Mutating a nanobody at its interface with ribonuclease VapC

The starting design is a nanobody set against helices and loops of ribonuclease VapC from Gammaproteobacteria. Nothing here has been tested at the bench: the structures and all changes in binding are a model's predictions.

Target sequence: MILLDTHAWVRWLHPEISGKLPERLRSWLEAVDEPLAVSVISALEVAQLVKKGTLTLPLSLPDWFDAALTESAIECLALTPGLLHASTLLPDIHKDPADRIIIATAQARNARLVTVDETIQTYPDLRTVWSL

Starting nanobody: EVQLVESGGGQVETGGSLRLSCQASGSIASLLLVAWFRQRPGKEREFVATIFNRRGRTTYGSSVKGRFTISRDNAKSTVYLQMNSLKPEDTAVYYCYAMSRSGSSWGQGTQVTVSS

Predicted structure:
């Protein structure tokens, strides 16, 4: 399973807004035969960015989520109390609750996490993808 | 990148009808969605209608719902906007928009003018 962080997800779909992914990474994502996923917490982060005006999308959020998940064949992973608990037990390397939930999700699912964040890349027991 | 070309704009009287076309340079079956937006004089671009690729689901702006119908012809790589019961407030430049997994594209626009 390939898990996208929020930033990689938005940049892949909207390079014109958020900047392109590195070309080798984009090509790899198009060719990978594993399931692609995001955490539902990434949907919350997108909604918050749109509310703040930091991210402007041409579609309404419901239509954008349909495009970015169902139409893109990207699975949206639900949260559980056990997963949320695991996120609080992570080493105090990164403090953002949403990023900690995404890290815990990648560990629990044996997923590779696509992230540019060098701090997240330092977590033990976490496989990350960015520099290919 | 997908190129989009709109056509079918023009002048029509209040209560009249027009059909806009948006032709894509590639297959529309490979897109996530195609949508229509419009920009009225002195206003920001606003949403008109969307057609989603996989399930053919459609959505409409509140000001056009029941009067406008979005549809597609995959064989012609074309998306249509049927505009019925046109009003002077529908006067705008109409833009085609497409979203794919690798980005999005806008057409150049087509003028629709609805006279009183």
């Amino acid at each position: 399973m390939i898990l996208l962080d929020t930033h990689a997800w938005v940049r892949w779909l909207h390079p014109e807004i958020s900047g392109k992914l590195p070309e080798r990474l984009r090509s790899w994502l198009e060719a990978v035969d594993e399931p692609l996923a995001v955490s539902v917490i990434s949907a919350l982060e997108v909604a918050q960015l749109v509310k703040k005006g930091t991210l402007t999308l041409p579609l309404s959020l419901p239509d954008w989520f349909d495009a970015a998940l169902t139409e893109s064949a990207i699975e949206c992973l639900a949260l559980t109390p056990g997963l949320l608990h695991a996120s609080t037990l992570l080493p105090d390397i990164h403090k953002d609750p949403a990023d900690r939930i995404i890290i815990a999700t990648a560990q629990a699912r044996n997923a590779r996490l696509v992230t540019v964040d060098e701090t997240i890349q330092t977590y033990p027991d976490l496989r990350t993808v960015w520099s290919l | 990148e997908v190129q989009l070309v709109e056509s079918g704009g023009g002048q029509v009287e209040t209560g009249g009808s027009l059909r806009l076309s948006c032709q894509a340079s590639g297959s529309i079956a490979s897109l996530l969605l195609v949508a229509w937006f419009r920009q009225r004089p002195g206003k920001e671009r606003e949403f008109v209608a969307t057609i989603f690729n996989r399930r053919g689901r459609t959505t409409y702006g509140s000001s056009v719902k029941g009067r406008f119908t979005i549809s597609r012809d995959n064989a012609k790589s074309t998306v249509y906007l049927q505009m019925n019961s046109l009003k002077p407030e529908d006067t705008a430049v109409y833009y085609c928009y497409a979203m794919s997994r690798s980005g999005s594209s806008w057409g150049q626009g087509t003028q629709v003018t609805v006279s009183s």

Numbering runs sequentially along each chain, not by an antibody scheme. The nanobody's CDR2 faces an acidic helical stretch of the target bearing Asp63, Asp66 and Glu71. CDR3 meets target Trp12, Leu13, His14 and Glu16, CDR1 rests on target Leu59, Glu71 and Ser72, and framework aromatics cover target Pro58. Each trial mutates the best nanobody so far, called the reference, and is compared with it.

Trial 1 makes F52E and T59N in CDR2. Phe52 lies across target Asp63, Asp66, Ala67 and Glu71, and Thr59 hydrogen-bonds to Asp63. Predicted binding is much weaker. Asn59 keeps the hydrogen bond, but Glu52 puts a negative charge beside target Asp66 and Glu71, so repulsion is a likely cause.

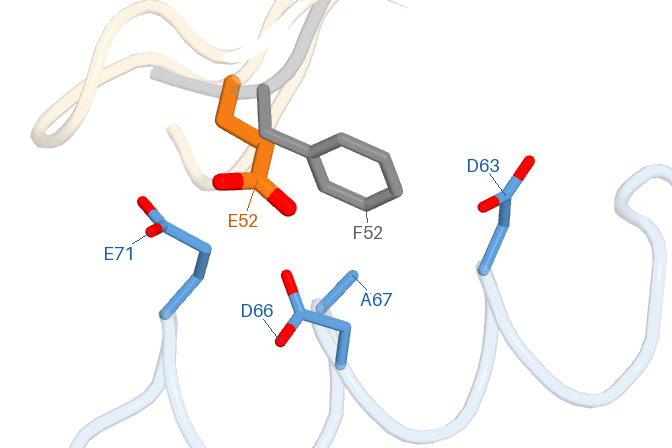
F52E beside target Asp63, Asp66, Ala67 and Glu71, with the old side chain gray, the new one orange and target residues blue. Dashes in these pictures mark polar contacts in a single prediction; the description keeps to bonds found in a majority of the models.

Trial 2 changes the same phenylalanine with F52M and adds S102G in CDR3, where serine only grazes target Trp12 and Pro15. Computed binding goes up, and this design becomes the reference. Met52 covers the same residues as the ring, Gly102 forms a backbone-to-backbone hydrogen bond with target Trp12, and binder Leu33 and Arg55 gain contacts. Glycine's flexibility may let the loop fit more closely, though either mutation could be responsible.

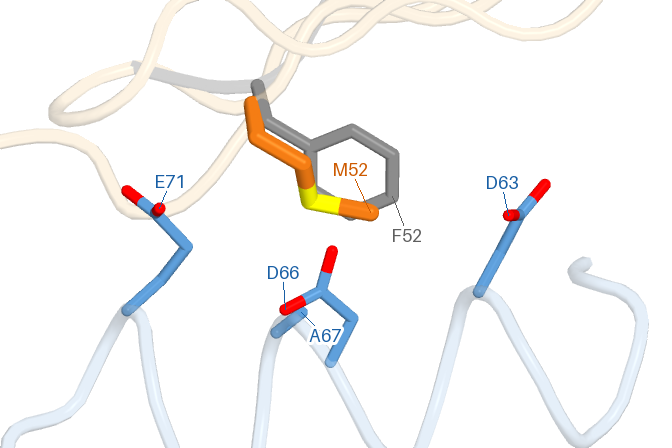
F52M with target Asp63, Asp66, Ala67 and Glu71.

Trial 3 pairs R101L with S104K in CDR3. Arg101 leans on target Trp12 and bonds to the backbone of Ser72, while Ser104 hydrogen-bonds to target Glu16. The variant is expected to be a much weaker binder. It cannot be placed reliably on the target, so no contacts explain the loss.

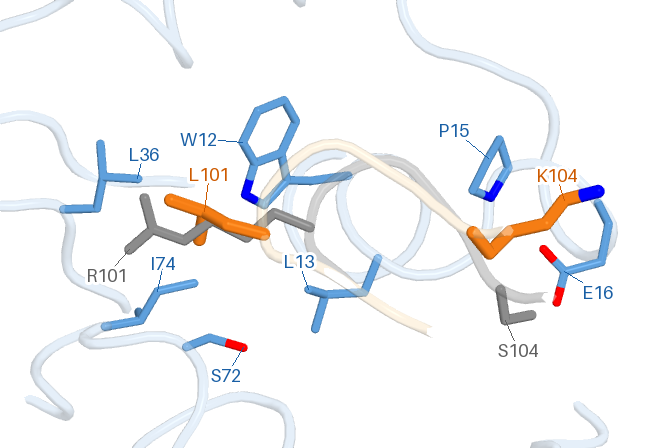
R101L and S104K near target Trp12, Leu13, Glu16 and Ser72.

Trial 4 makes L32R in CDR1 and R54H in CDR2. Leu32 rests against target Glu71 and Ser72, and Arg54 hydrogen-bonds with target Thr70 and Glu71. Computed binding goes down sharply, and the binding position becomes uncertain. A charged group may fit poorly in the leucine's place, but the two effects cannot be separated.

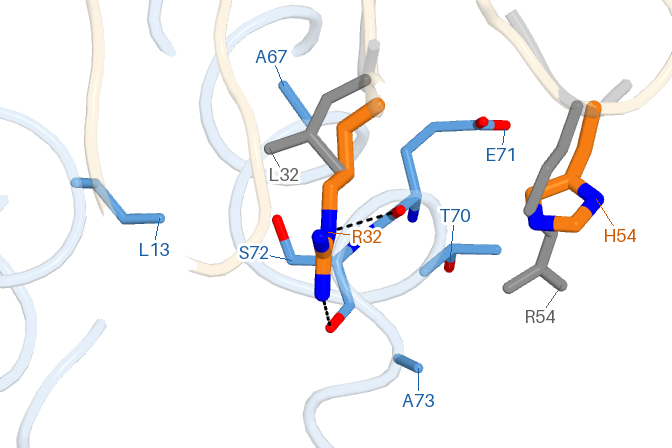
L32R and R54H near target Thr70, Glu71 and Ser72.

Trial 5 introduces L32I and R101Y, replacing residues that both touch target Ser72. Predicted binding is far weaker. Tyr101 still meets target Trp12 and Ser72, but Ile32 trades Ser72 for Ala67, and binder Leu33 loses its packing against target Leu59 and Ala67. Isoleucine branches close to the backbone, which may unsettle CDR1.

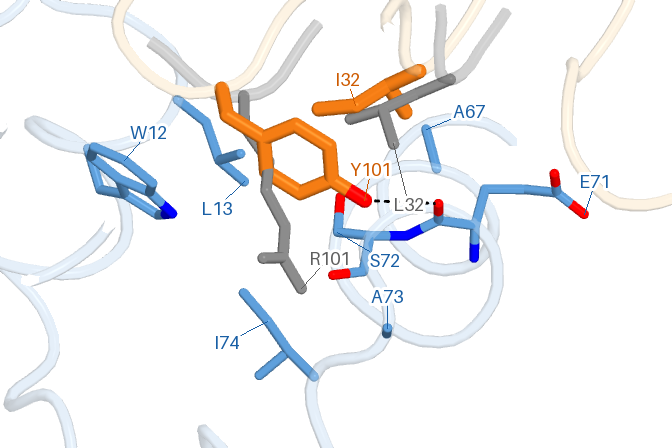
R101Y and L32I with target Trp12, Ala67, Glu71 and Ser72.

Trial 6 combines R55N in CDR2 with S100R in CDR3. Arg55 forms salt bridges with target Asp66 and Glu71, whereas Ser100 just brushes target Leu13. Computed binding drops steeply. Asn55 hardly reaches the target, and Arg100 pairs with target Glu30 but also approaches target Arg26. Both the lost bridges and the new repulsion may contribute.

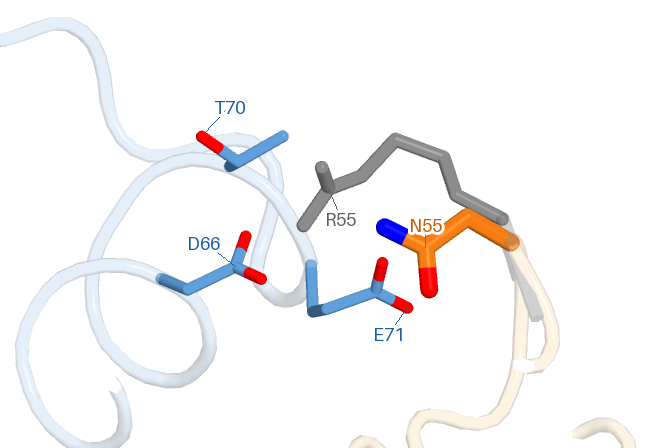
R55N beside target Asp66, Thr70 and Glu71.

Trial 7 makes M52F, R55Q, G102R and G103M. Met52 and Arg55 sit on the acidic helix, Gly102 bonds to target Trp12, and Gly103 skims the surface nearby. A much weaker binder is expected. Phe52 keeps the packing and Gln55 hydrogen-bonds to target Glu71, but the Trp12 bond disappears. Arg102 lands near target Glu30 and Arg26, again suggesting that this mixed-charge spot suits arginine poorly.

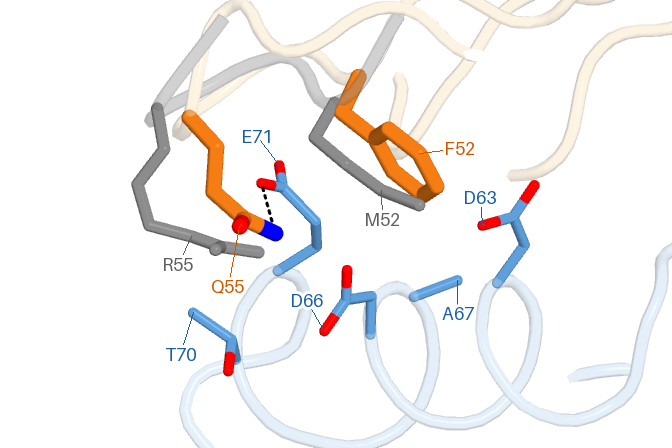
M52F and R55Q with target Asp63, Asp66, Thr70 and Glu71.

Trial 8 makes G103S and S104Q, changing the lightly engaged glycine and the serine bonded to target Glu16. Predicted binding is weaker. Gln104 keeps that bond and adds packing, but binder Leu33 loses target Ala67 and binder Met99 loses target Trp64. The extra bulk may nudge other side chains out of place.

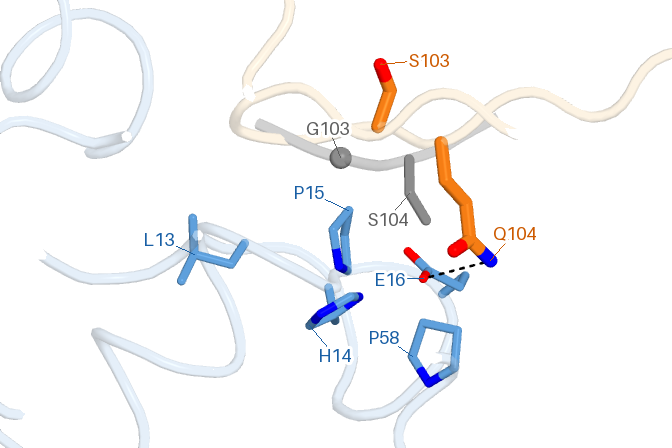
S104Q and G103S near target Leu13, Pro15 and Glu16.

Trial 9 applies M52F and R55S to the methionine lying on the acidic helix and the arginine salt-bridged to it. Computed binding is about the same, and the reference stands. Phe52 covers the same surface, and Ser55 hydrogen-bonds to target Glu71. The backbone bond to target Trp12 passes from binder Gly102 to Arg101. Unless the mutations offset each other, neither Met52 nor the Arg55 bridges seem essential.

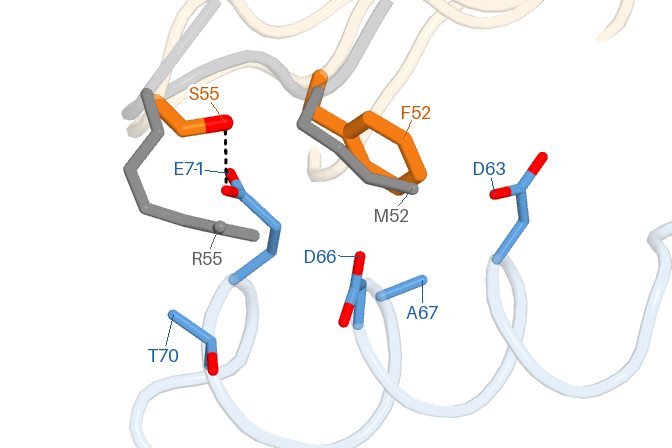
M52F and R55S with target Asp63, Asp66, Thr70 and Glu71.

Trial 10 brings together L32I, L33V, R55N and Y97R. Between them, the CDR1 leucines touch target Leu59, Ala67, Glu71 and Ser72. Arg55 bridges to the acidic helix, and Tyr97 in CDR3 covers target Pro58. Predicted binding is much weaker, with no dependable placement. Disrupted nonpolar packing is plausible, but no single mutation can be blamed.

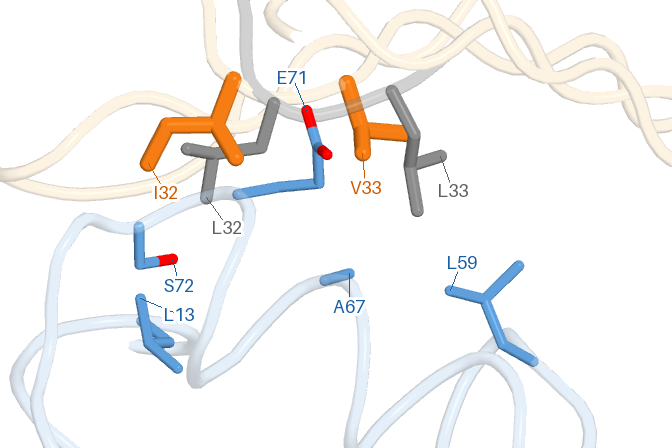
L32I and L33V near target Leu59, Ala67, Glu71 and Ser72.

Trial 11 makes L32F, T50I, R57L and G102D. Leu32 contacts target Glu71 and Ser72, and Gly102 bonds to target Trp12. In CDR2, Thr50 grazes target Asp63, and Arg57 forms salt bridges with Asp63 and Asp66. Computed binding falls a long way, and the model settles on no clear complex. Removing a positive charge and adding a negative one probably suits this acidic site badly.

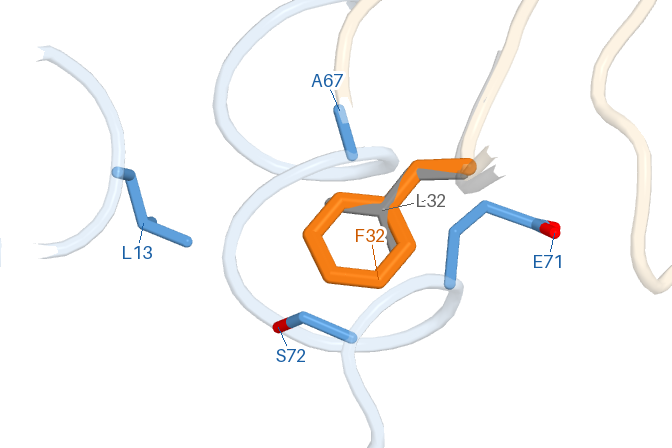
L32F among target Leu13, Ala67, Glu71 and Ser72.

Trial 12 introduces R55Y, Y97M, R101F and S104H, at positions whose target partners include Glu71, Pro58, Trp12 and Glu16, respectively. The result is expected to be a far weaker binder. The new CDR3 residues actually extend their packing, but Tyr55 retains only target Thr70, and both CDR1 leucines lose a contact. With two arginines gone, the added packing may not repay the lost polar interactions.

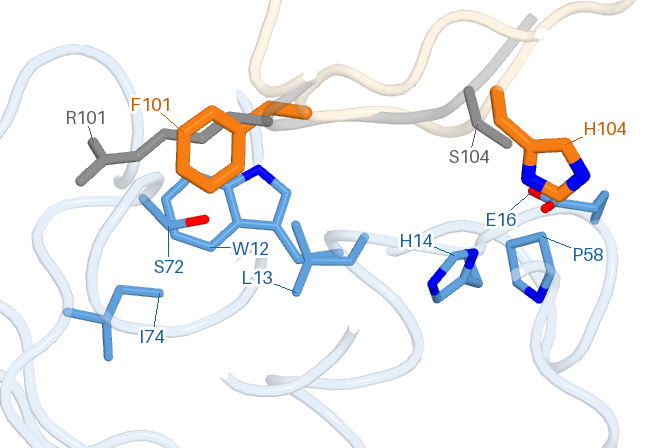
R101F and S104H with target Trp12, Leu13, Glu16, Pro58 and Ser72.

Trial 13 makes M99L and S104L in CDR3. Met99 nestles among target Leu13, His14, Trp64, Ala67 and Ala68, and Ser104 bonds to target Glu16. Computed binding goes down. Leu99 makes only glancing contact, and Leu104 touches Glu16 without a hydrogen bond. Leucine seems to lack the reach needed at one site and the polarity preferred at the other.

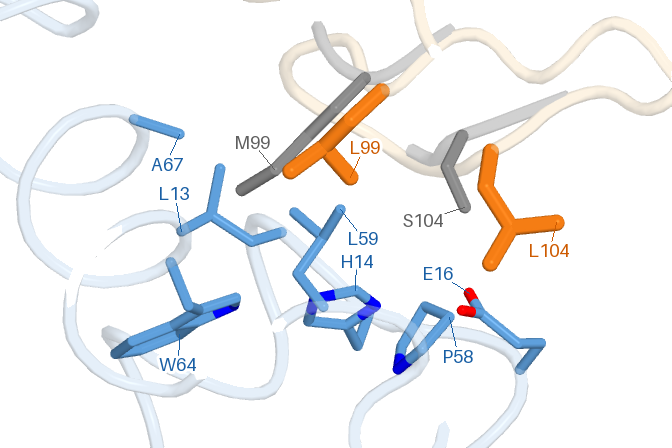
M99L and S104L near target Leu13, His14, Glu16, Trp64 and Ala67.

Trial 14 combines L32R, R54M, R57G and G102E. Leu32 and Arg54 meet target Glu71, Arg57 pairs with target Asp63 and Asp66, and Gly102 bonds to target Trp12. Predicted binding is far weaker, and the modelled complex is too uncertain to read. As in trial 11, losing Arg57 while adding an acid may spoil the charge match.

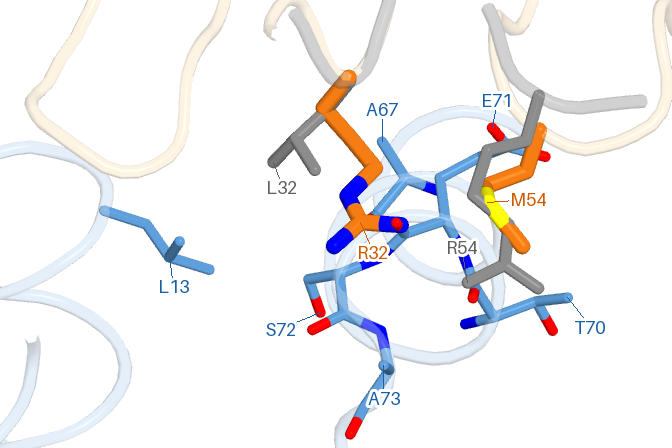
L32R and R54M, with the variant laid onto the earlier design's pose, near target Thr70, Glu71 and Ser72.

Trial 15 makes N53I and R54K in CDR2. Asn53 scarcely meets target Glu71, while Arg54 hydrogen-bonds to that residue and to the backbone of target Thr70. Predicted binding is stronger, and both mutations join the reference. Ile53 and Lys54 bond to Glu71 through their backbones, though the Thr70 bond goes. Further off, CDR3 gains contacts with target Leu13, Glu16 and Leu59, so the benefit may come from a small reseating of the nanobody.

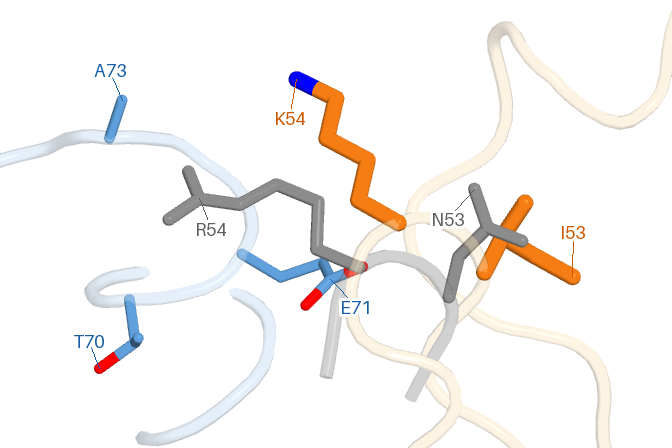
R54K and N53I beside target Thr70, Glu71 and Ala73.

Trial 16 pairs L33E with I53T. Leu33 sits against target Leu59 and Ala67, and the Ile53 backbone bonds to target Glu71. Computed binding goes down greatly, leaving no trustworthy pose. The cost of burying a carboxylate against nonpolar residues is a likely reason, although Thr53 may share the blame.

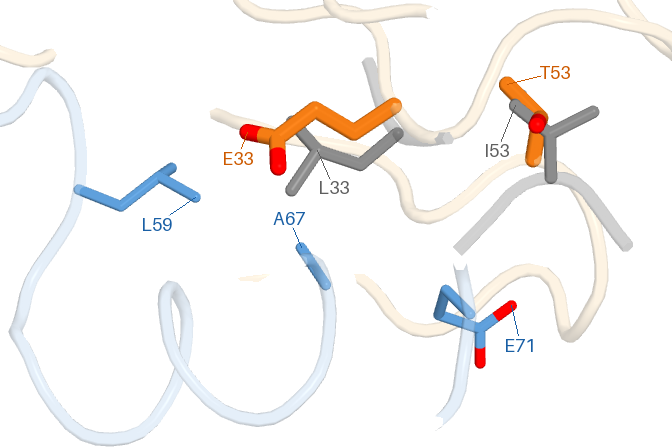
L33E and I53T near target Leu59, Ala67 and Glu71.

Trial 17 makes A29L, L33A, R101L and S104T. In CDR1, Ala29 has no consistent target contact, and Leu33 touches target Leu59 and Ala67. Arg101 engages target Trp12 and Ser72, and Ser104 bonds to target Glu16. This variant is expected to be a stronger binder and becomes the reference. Leu29 remains outside the interface and Ala33 makes little contact, but Leu101 fits against target Trp12, Leu13 and Ser72. Thr104 keeps a bond to Glu16 and adds packing. Better nonpolar fit in CDR3 may explain the gain. Since R101L also appears in trial 3, Lys104 becomes the likelier culprit there, although the surrounding sequence differs.

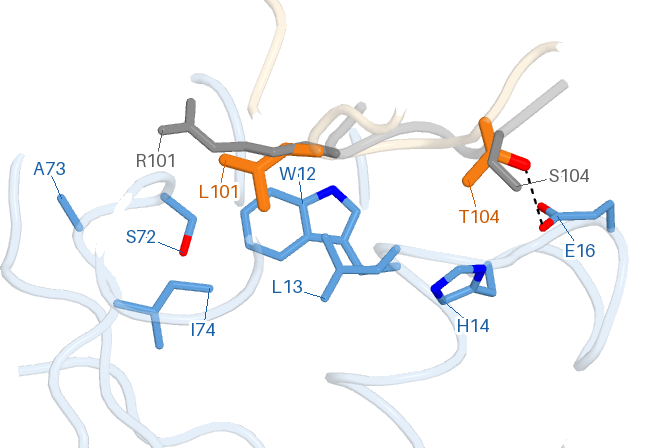
R101L and S104T with target Trp12, Leu13, Glu16 and Ser72.

Trial 18 makes L32V and Y97S. Leu32 now touches target Ala67, Glu71 and Ser72, and Tyr97 covers target Pro58 and Leu59. Predicted binding is much weaker. Val32 loses Ser72, Ser97 bonds to the Pro58 backbone but loses Leu59, and CDR2 gives up contacts with target Thr70 and Glu71. New contacts appear elsewhere, suggesting that the smaller side chains let the nanobody shift.

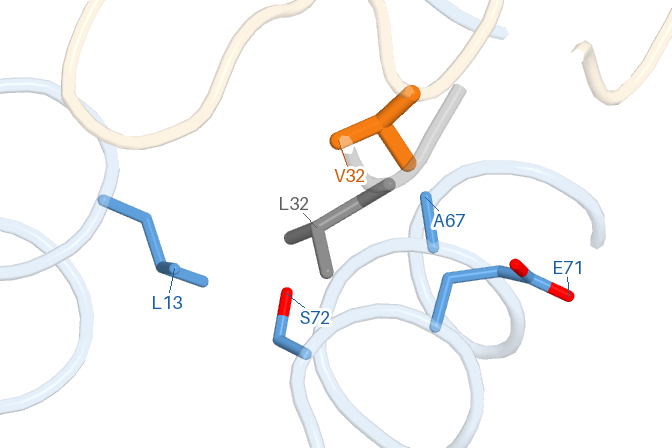
L32V among target Leu13, Ala67, Glu71 and Ser72.

The best design is the one from trial 17, carrying A29L, L33A, F52M, N53I, R54K, R101L, S102G and S104T. Its predicted binding is much stronger than the starting design's, and its interface is modelled with confidence.

Final nanobody: EVQLVESGGGQVETGGSLRLSCQASGSILSLLAVAWFRQRPGKEREFVATIMIKRGRTTYGSSVKGRFTISRDNAKSTVYLQMNSLKPEDTAVYYCYAMSLGGTSWGQGTQVTVSS

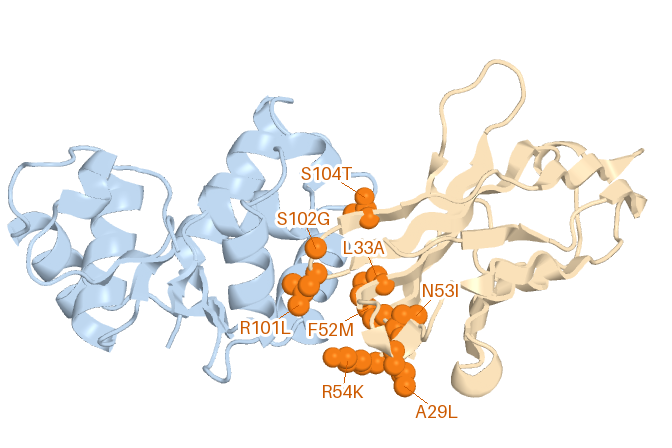
The whole final complex, with the target pale blue, the binder pale orange and side chains that differ from the start as orange spheres.

Against the target's acidic helix, the predictions favor a CDR2 that combines uncharged packing with positive charge. Binder position 52 accepts methionine or phenylalanine, Arg57 bridges to target Asp63 and Asp66, binder Thr59 bonds to Asp63, and the backbone at binder positions 54 and 55 holds target Glu71. Arg55 adds salt bridges, though serine appears tolerable there.

Elsewhere they favor nonpolar side chains of the right shape: binder Leu32 against target Glu71 and Ser72, Tyr97 over target Pro58 and Leu59, Met99 reaching target Leu13 and Trp64, and Leu101 on target Trp12. They also prefer glycines at binder positions 102 and 103, and a small hydroxyl side chain at 104 for target Glu16. Because mutations always come in groups here, the cautions are inferences: avoid acids at binder positions 33, 52 and 102, arginine near target Arg26, and replacement of binder Leu32, Arg57, Tyr97 or Met99.